# Minibinder variants against a cyanobacterial leucine-rich repeat protein

The target was a leucine-rich repeat domain-containing protein from Cyanophyceae.

Target sequence: MARDEAYREAEQRIEAARQAGATELDLSGMELTEVPEAIAALTQLQGLYLSFNKLTARPEAIASLTQLQELDLSGNQLTKNERRIPPPAARGGGQGAAATNHRSLDSRYTS

Starting binder sequence: GPELLYELDNLFMIRDGVEYKIIHKAFKDGDWVYHDFYIFNKNGELVVRLKIAFPPTDEEMTYLDADKIEDLFQQIFGDNTEVYEVELQ

A model of the two together, with the target as the first chain:
Amino acid sequence: MARDEAYREAEQRIEAARQAGATELDLSGMELTEVPEAIAALTQLQGLYLSFNKLTARPEAIASLTQLQELDLSGNQLTKNERRIPPPAARGGGQGAAATNHRSLDSRYTS
Amino acid sequence: GPELLYELDNLFMIRDGVEYKIIHKAFKDGDWVYHDFYIFNKNGELVVRLKIAFPPTDEEMTYLDADKIEDLFQQIFGDNTEVYEVELQ
């Protein structure tokens, strides 16, 4: 119930930003668990501020925001979800003894 | 104001076969730890600045190794993202 209210308020702010031709949009502190799909229409957006929400993953709708220069995801829940492990053959070669020969900040790497 | 905890410039991201240089700065502001990631293309142009902060109860998020940064960037930029650290001689 509260999520639906936050979602609707975010939609109203997104529509206002669309009408204004805004290049920045602040949706911080709204307890959002997801970002409304309508944000994808703001293709001129350069700054998007989503701090202090309850997001657990990248909002898929922001993939179309190719003009973004600043993204703030502070104070969300992005790293608390269980990591998805792709099939070993599908990994980009970065997690095992891949071409880099390194895997962490406390491990050595080669290019 | 924020207090710099560390800054690393030996991180790289590979996405869709394209390599980007990362400058990673971690700051403490009050009890919260903030991470700024400045991501540059090979021409040295800033592509995006990503800001993320974690609550003080997430101690493991204060010092992000390349594996944790890769997990985070995969959540943000997609599963086709790798992050690695290069040792400088």
């Amino acid at each position: 119930m509260a999520r639906d209210e936050a979602y609707r308020e975010a939609e109203q702010r997104i529509e206002a930003a669309r009408q204004a031709g805004a290049t920045e949009l602040d949706l911080s502190g709204m307890e959002l668990t997801e970002v409304p799909e309508a944000i994808a229409a703001l293709t001129q957006l350069q700054g998007l501020y989503l701090s202090f929400n309850k997001l657990t993953a990248r909002p898929e709708a922001i993939a179309s925001l190719t003009q973004l220069q600043e993204l703030d995801l502070s104070g969300n829940q992005l790293t608390k979800n269980e990591r998805r492990i792709p099939p070993p053959a599908a990994r980009g070669g970065g997690q095992g003894a891949a071409a880099t020969n390194h895997r962490s900040l406390d491990s050595r790497y080669t290019s | 104001g924020p207090e710099l905890l560390y800054e690393l410039d030996n991180l790289f991201m590979i996405r869709d076969g394209v390599e980007y240089k990362i400058i990673h700065k971690a700051f403490k502001d009050g009890d919260w730890v903030y991470h700024d990631f400045y991501i540059f293309n090979k021409n040295g142009e800033l592509v995006v600045r990503l800001k993320i902060a974690f609550p003080p109860t997430d101690e493991e998020m204060t010092y992000l190794d390349a594996d944790k940064i890769e997990d985070l960037f995969q959540q943000i930029f997609g599963d086709n993202t790798e992050v690695y650290e290069v040792e400088l001689q």

All structures and effects on binding were predicted by computation rather than measured.

(1) Following E82→K and V86→E in the starting binder, predicted binding to the target was essentially unaltered. Neither position 82, in strand 6, nor position 86, in a loop, held a stable target contact before or after replacement, which probably explains why the charge changes were tolerated. The starting design remained the incumbent.

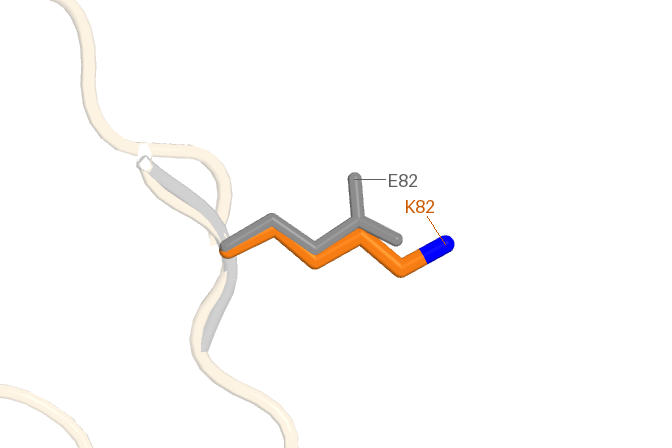
Binder E82→K, with no target residue near enough to draw; close-ups show the old side chain in gray, the new one in orange and target residues in blue. Throughout, dashed lines are the polar contacts of just the one model drawn; the text counts only contacts that most of the models share.

(2) The I52→H, F77→W variant showed reduced predicted binding. In the incumbent, I52 in strand 5 grazed target L73 and S74, and F77 in helix 1 grazed target R58. The mutant could not be placed reliably on the target and was discarded. A polar histidine may have been a poor neighbor for target L73, although the bulkier tryptophan could also have been responsible.

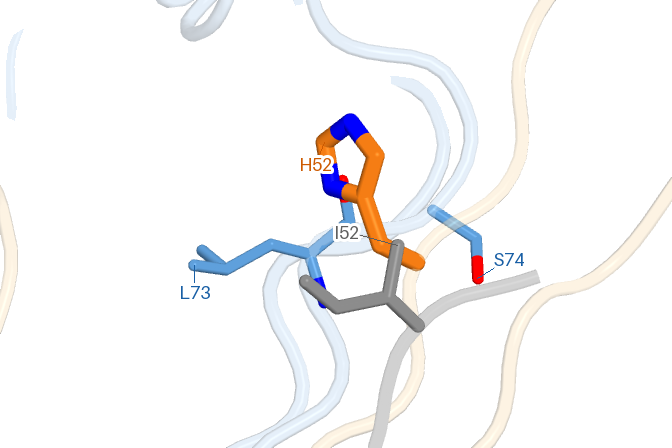
Binder I52→H with target L73 and S74.

(3) With A53→V and D71→Y applied, binding was expected to weaken greatly. Binder A53, in strand 5, had rested against target S74 and hydrogen-bonded through its backbone to target S74 and G75, whereas D71, in helix 1, had no lasting contact. A branched valine might have crowded this close backbone approach, but the mutant's placement was uncertain and the two effects could not be separated. Neither replacement was kept.

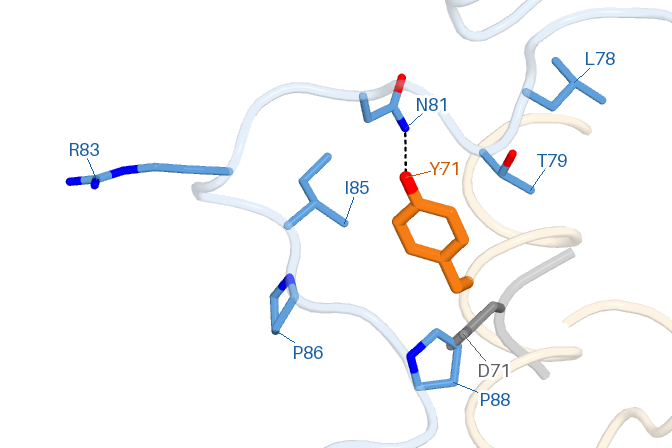
Binder D71→Y with target L78, T79, N81, R83, I85, P86 and P88.

(4) Following F54→S and E85→S, modelled binding was reduced. Binder F54, in strand 5, had lain against target T79, and binder E85, in strand 6, against target Y109. Serine may have been too small to preserve one or both contacts, though no dependable model of the complex was obtained to confirm this. The incumbent was retained.

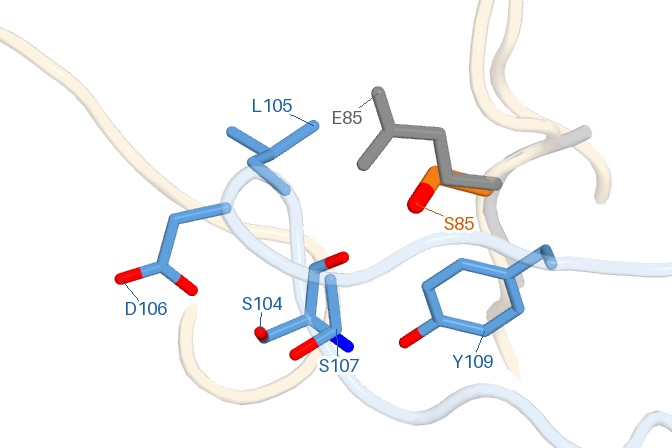
Binder E85→S, overlaid on the earlier design's pose, with target S104, L105, D106, S107 and Y109.

(5) The V48→M, R49→I variant showed greatly improved predicted binding. Both positions lay in strand 5. Where V48 had only brushed target Q69 and E70, the longer M48 packed against target L68. I49 kept the backbone hydrogen bonds to target Q69 and L71 but gave up the arginine's packing and salt bridge with target E70, which paired with binder K51 as the pose shifted. Added hydrophobic contact and isoleucine's preference for strands may both have helped. This mutant became the incumbent.

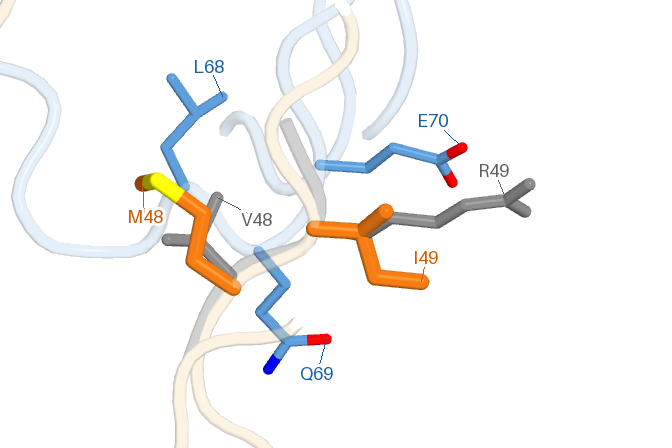
Binder V48→M and R49→I with target L68, Q69 and E70.

(6) With F54→Y and D67→E applied, binding was expected to persist about unchanged. Y54 met target T79 more lightly than the phenylalanine had, and position 67, in helix 1, stayed out of regular contact. Elsewhere, binder D58 gained packing and a salt bridge with target K80, and binder Q75 settled against target T79. These additions brought no net advantage, and the incumbent stood.

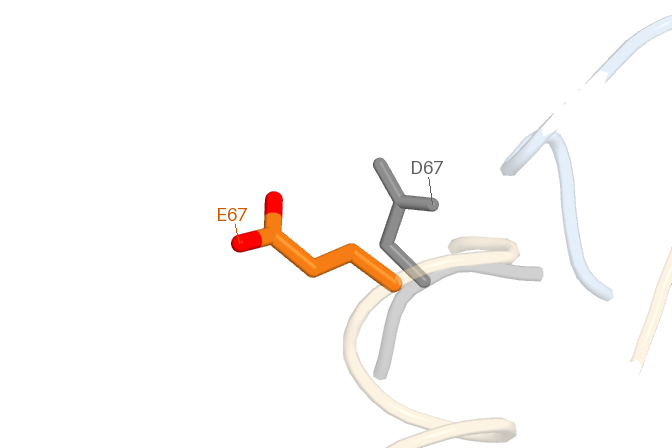
Binder D67→E, with no target residue near enough to draw.

(7) Following D71→N and Q75→F, both in helix 1, computed binding was largely unaltered. Q75 had packed against target L78 and hydrogen-bonded to its backbone. F75 lost that bond but spread over target T56, A57, R58, L78 and N81, while N71 came just within reach of target E82. The broader packing may have merely offset the lost hydrogen bond. The mutant was not carried forward.

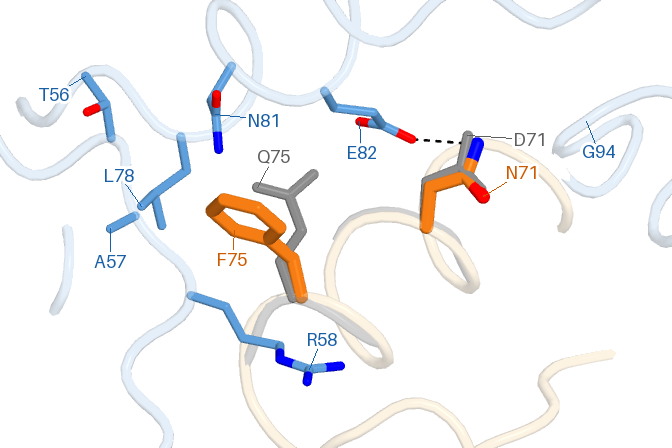
Binder Q75→F and D71→N with target T56, A57, R58, L78, N81, E82 and G94.

(8) The K51→H, D71→G variant showed improved predicted binding. In strand 5, H51 exchanged the lysine's salt bridge with target E70 for a hydrogen bond and packing. It kept the contact with target D72 and the backbone bonds to target L71, L73 and S74. The compact imidazole ring may have fitted this acidic patch better than a flexible lysine. G71 made only a faint new contact with target R84, but a contribution from it could not be excluded. Both replacements entered the incumbent.

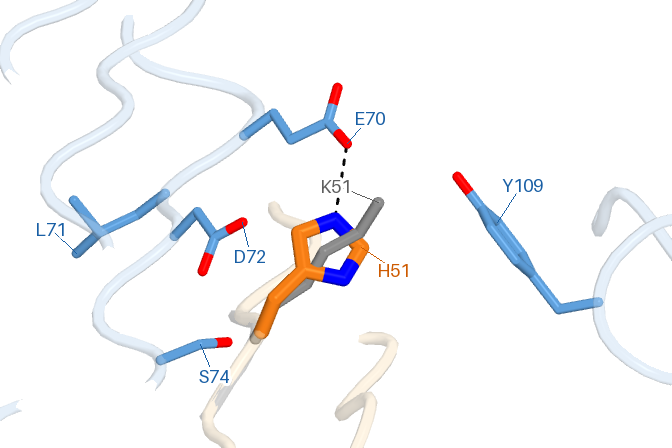
Binder K51→H with target E70, L71, D72, S74 and Y109.

(9) With D36→A and I49→S applied, binding was expected to weaken sharply. Position 36, in strand 4, had no consistent target contact in either form, and S49 retained the backbone bonds to target Q69 and L71. However, binder H51 lost its packing against target E70 and its backbone bond to target S74. Serine may have supported strand 5 less well than isoleucine, or the loss of D36 may have disturbed the binder's sheet. The mutant was dropped.

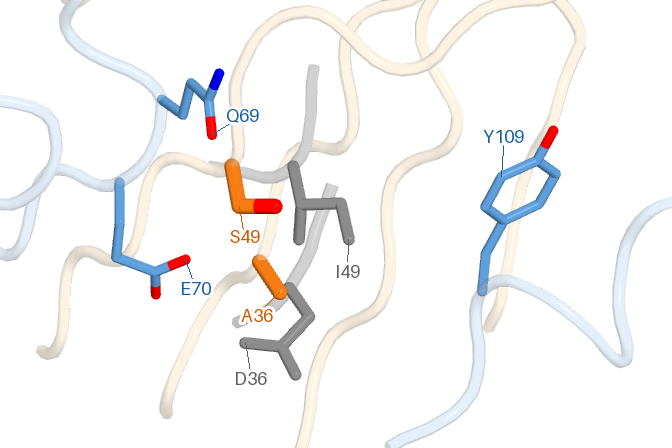
Binder I49→S and D36→A with target Q69, E70 and Y109.

(10) Following M48→L and I52→L, predicted binding was enhanced. The binder adopted a different pose, in which L48 kept the methionine's contacts with target L68 and Q69 and added target E70. L52 packed against target L73, which the isoleucine had only skimmed. Leucine's shape apparently fitted the target better at one or both of these strand 5 positions. This mutant became the incumbent.

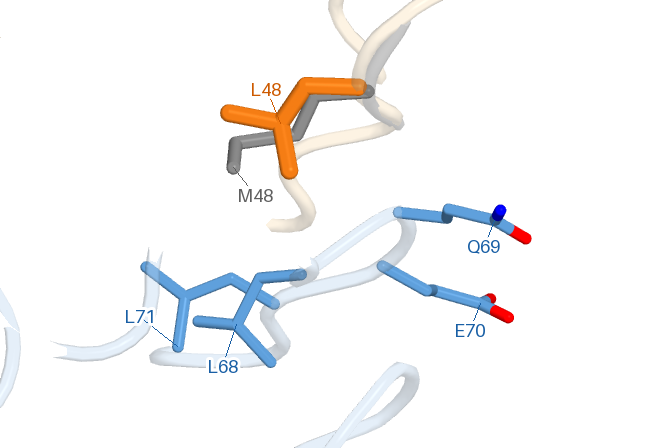
Binder M48→L with target L68, Q69, E70 and L71.

(11) The L8→H, L52→K variant showed greatly reduced predicted binding. K52 still lay against target L73, and added a hydrogen bond to its backbone and a salt bridge with target E82. Binder A53 gained a backbone bond to target S74 while binder H51 lost one, and binder I76 came away from target L78. Placing a charge beside target leucines probably cost more than the new bonds returned. Position 8, in strand 1, had no stable target contact, but histidine there could have affected the fold. Neither replacement was kept.

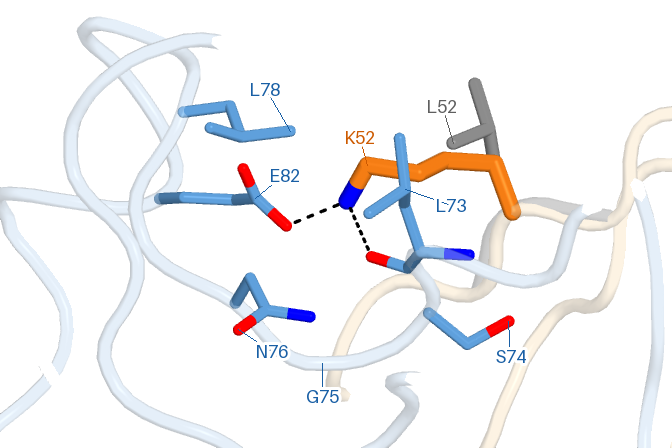
Binder L52→K with target L73, S74, G75, N76, L78 and E82.

(12) With I23→V and H51→E applied, binding was expected to weaken greatly. In an altered pose, E51 preserved the backbone bonds but lost the histidine's hydrogen bond and packing with target E70, and brought its carboxylate close to target D72. Repulsion between like charges was the likeliest cause, as position 23, in strand 3, did not steadily engage the target with either side chain. The incumbent was retained.

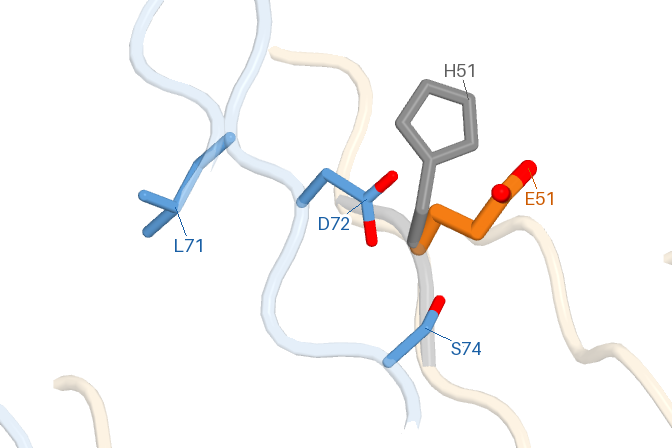
Binder H51→E with target L71, D72 and S74.

(13) Following I23→F and A53→R, modelled binding was strongly reduced. R53 kept the alanine's contacts with target S74 and G75, adding hydrogen bonds to target S74 and a salt bridge with target D72. Meanwhile, binder W32 lost its packing against target G75, and binder H51 its backbone bond to target S74. The long arginine may have displaced its neighbors, although F23, still without a steady target contact, could have strained the binder internally. The mutant was discarded.

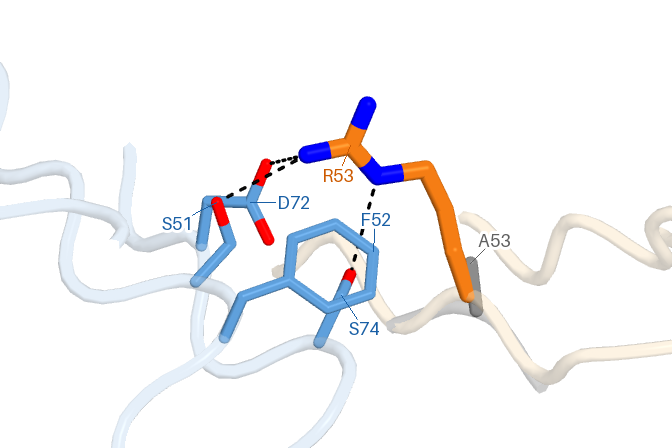
Binder A53→R with target S51, F52, D72 and S74.

(14) The L50→Q, I76→L variant showed far weaker predicted binding. In strand 5, Q50 stayed against target L71 and added a hydrogen bond to its backbone, but put a polar amide where two leucines had met. In helix 1, L76 lost the isoleucine's packing against target L73 and L78, making a backbone hydrogen bond to target R58 instead. The loss of hydrophobic contact seemed to outweigh new packing of binder F12 against target Y109 and of binder F54 against target T79. The incumbent stood.

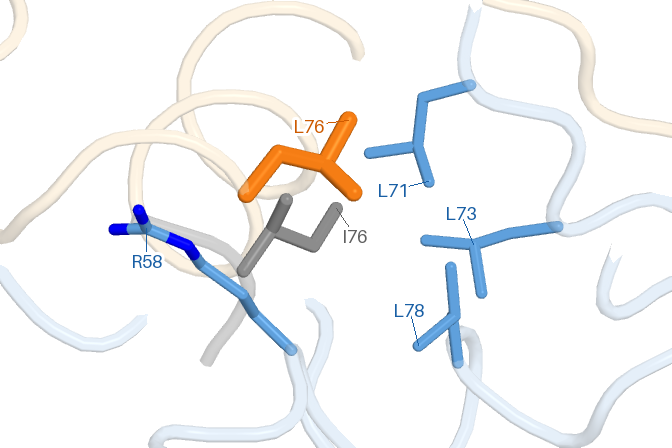
Binder I76→L with target R58, L71, L73 and L78.

(15) With K21→R and Q74→R applied, binding was expected to remain about the same. Neither position 21, in strand 3, nor position 74, in helix 1, made a lasting target contact before or after. A shift in pose brought binder F54 against target T79 without evident benefit, and the replacements were not adopted.

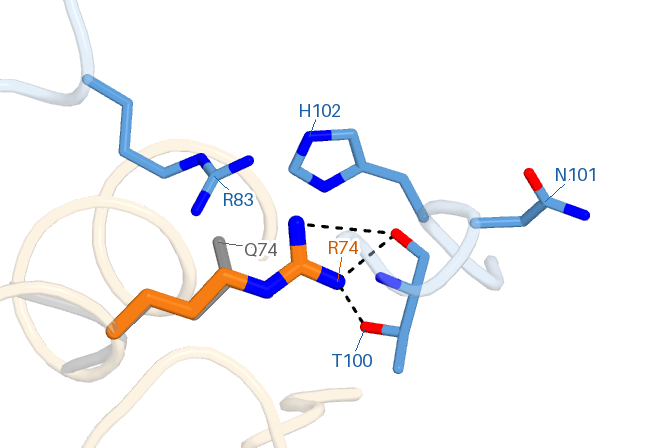
Binder Q74→R with target R83, T100, N101 and H102.

(16) Following K21→G and Q74→M, predicted binding was essentially unaltered. G21 came into marginal contact with target Y109, and M74, like the glutamine, found no stable partner on the target. Both positions thus appeared peripheral to the interface, and the incumbent was retained.

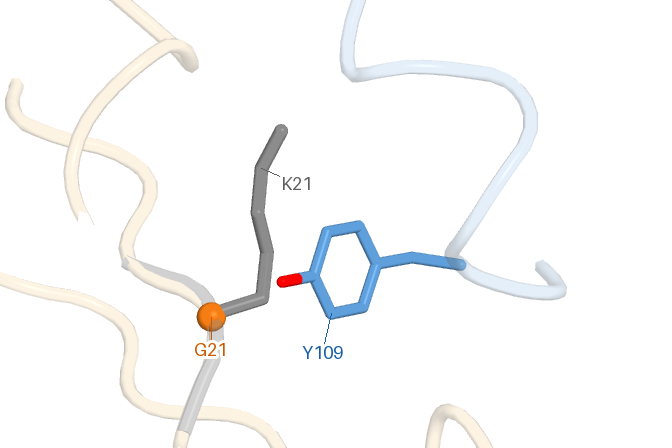
Binder K21→G with target Y109.

The best design overall was mutant 10, which differed from the start by V48→L, R49→I, K51→H, I52→L and D71→G. Its interface was modelled with confidence, and its predicted binding was far better than that of the starting design.

Final binder sequence: GPELLYELDNLFMIRDGVEYKIIHKAFKDGDWVYHDFYIFNKNGELVLILHLAFPPTDEEMTYLDADKIEGLFQQIFGDNTEVYEVELQ

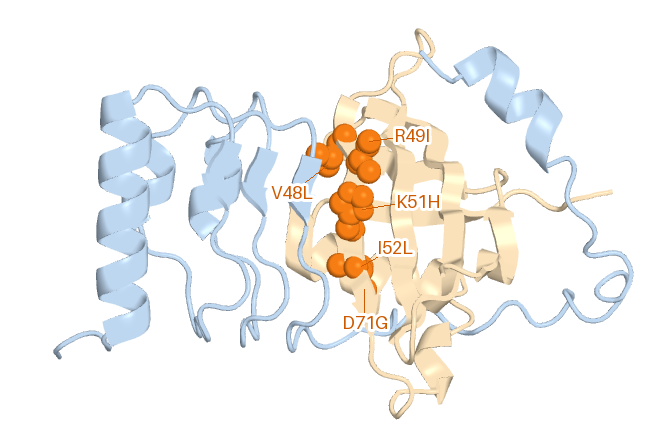
The whole final complex, with the target in pale blue, the binder in pale orange and side chains that differ from the start as orange spheres.

Taken together, the predictions favored a binder strand, positions 48 to 53, paired backbone to backbone with the target's short E70–D72 strand and its flanking loops. The preferred side chains were leucines at binder positions 48, 50 and 52, against target L68, L71 and L73, respectively. Alternating with them were a strand-forming isoleucine at 49, a hydrogen-bonding histidine at 51 facing target E70 and D72, and a small alanine at 53 beside target S74 and G75. Binder W32, against target F52 and G75, and binder I76, against target L73 and L78, completed the interface.

The predictions disfavored mutants with an acid at binder position 51, polar or charged residues at 49, 50 or 52, larger residues at 53, or lost packing at 76, even when new hydrogen bonds or salt bridges formed. Because replacements were always made in pairs, these preferences at single positions remained inferences.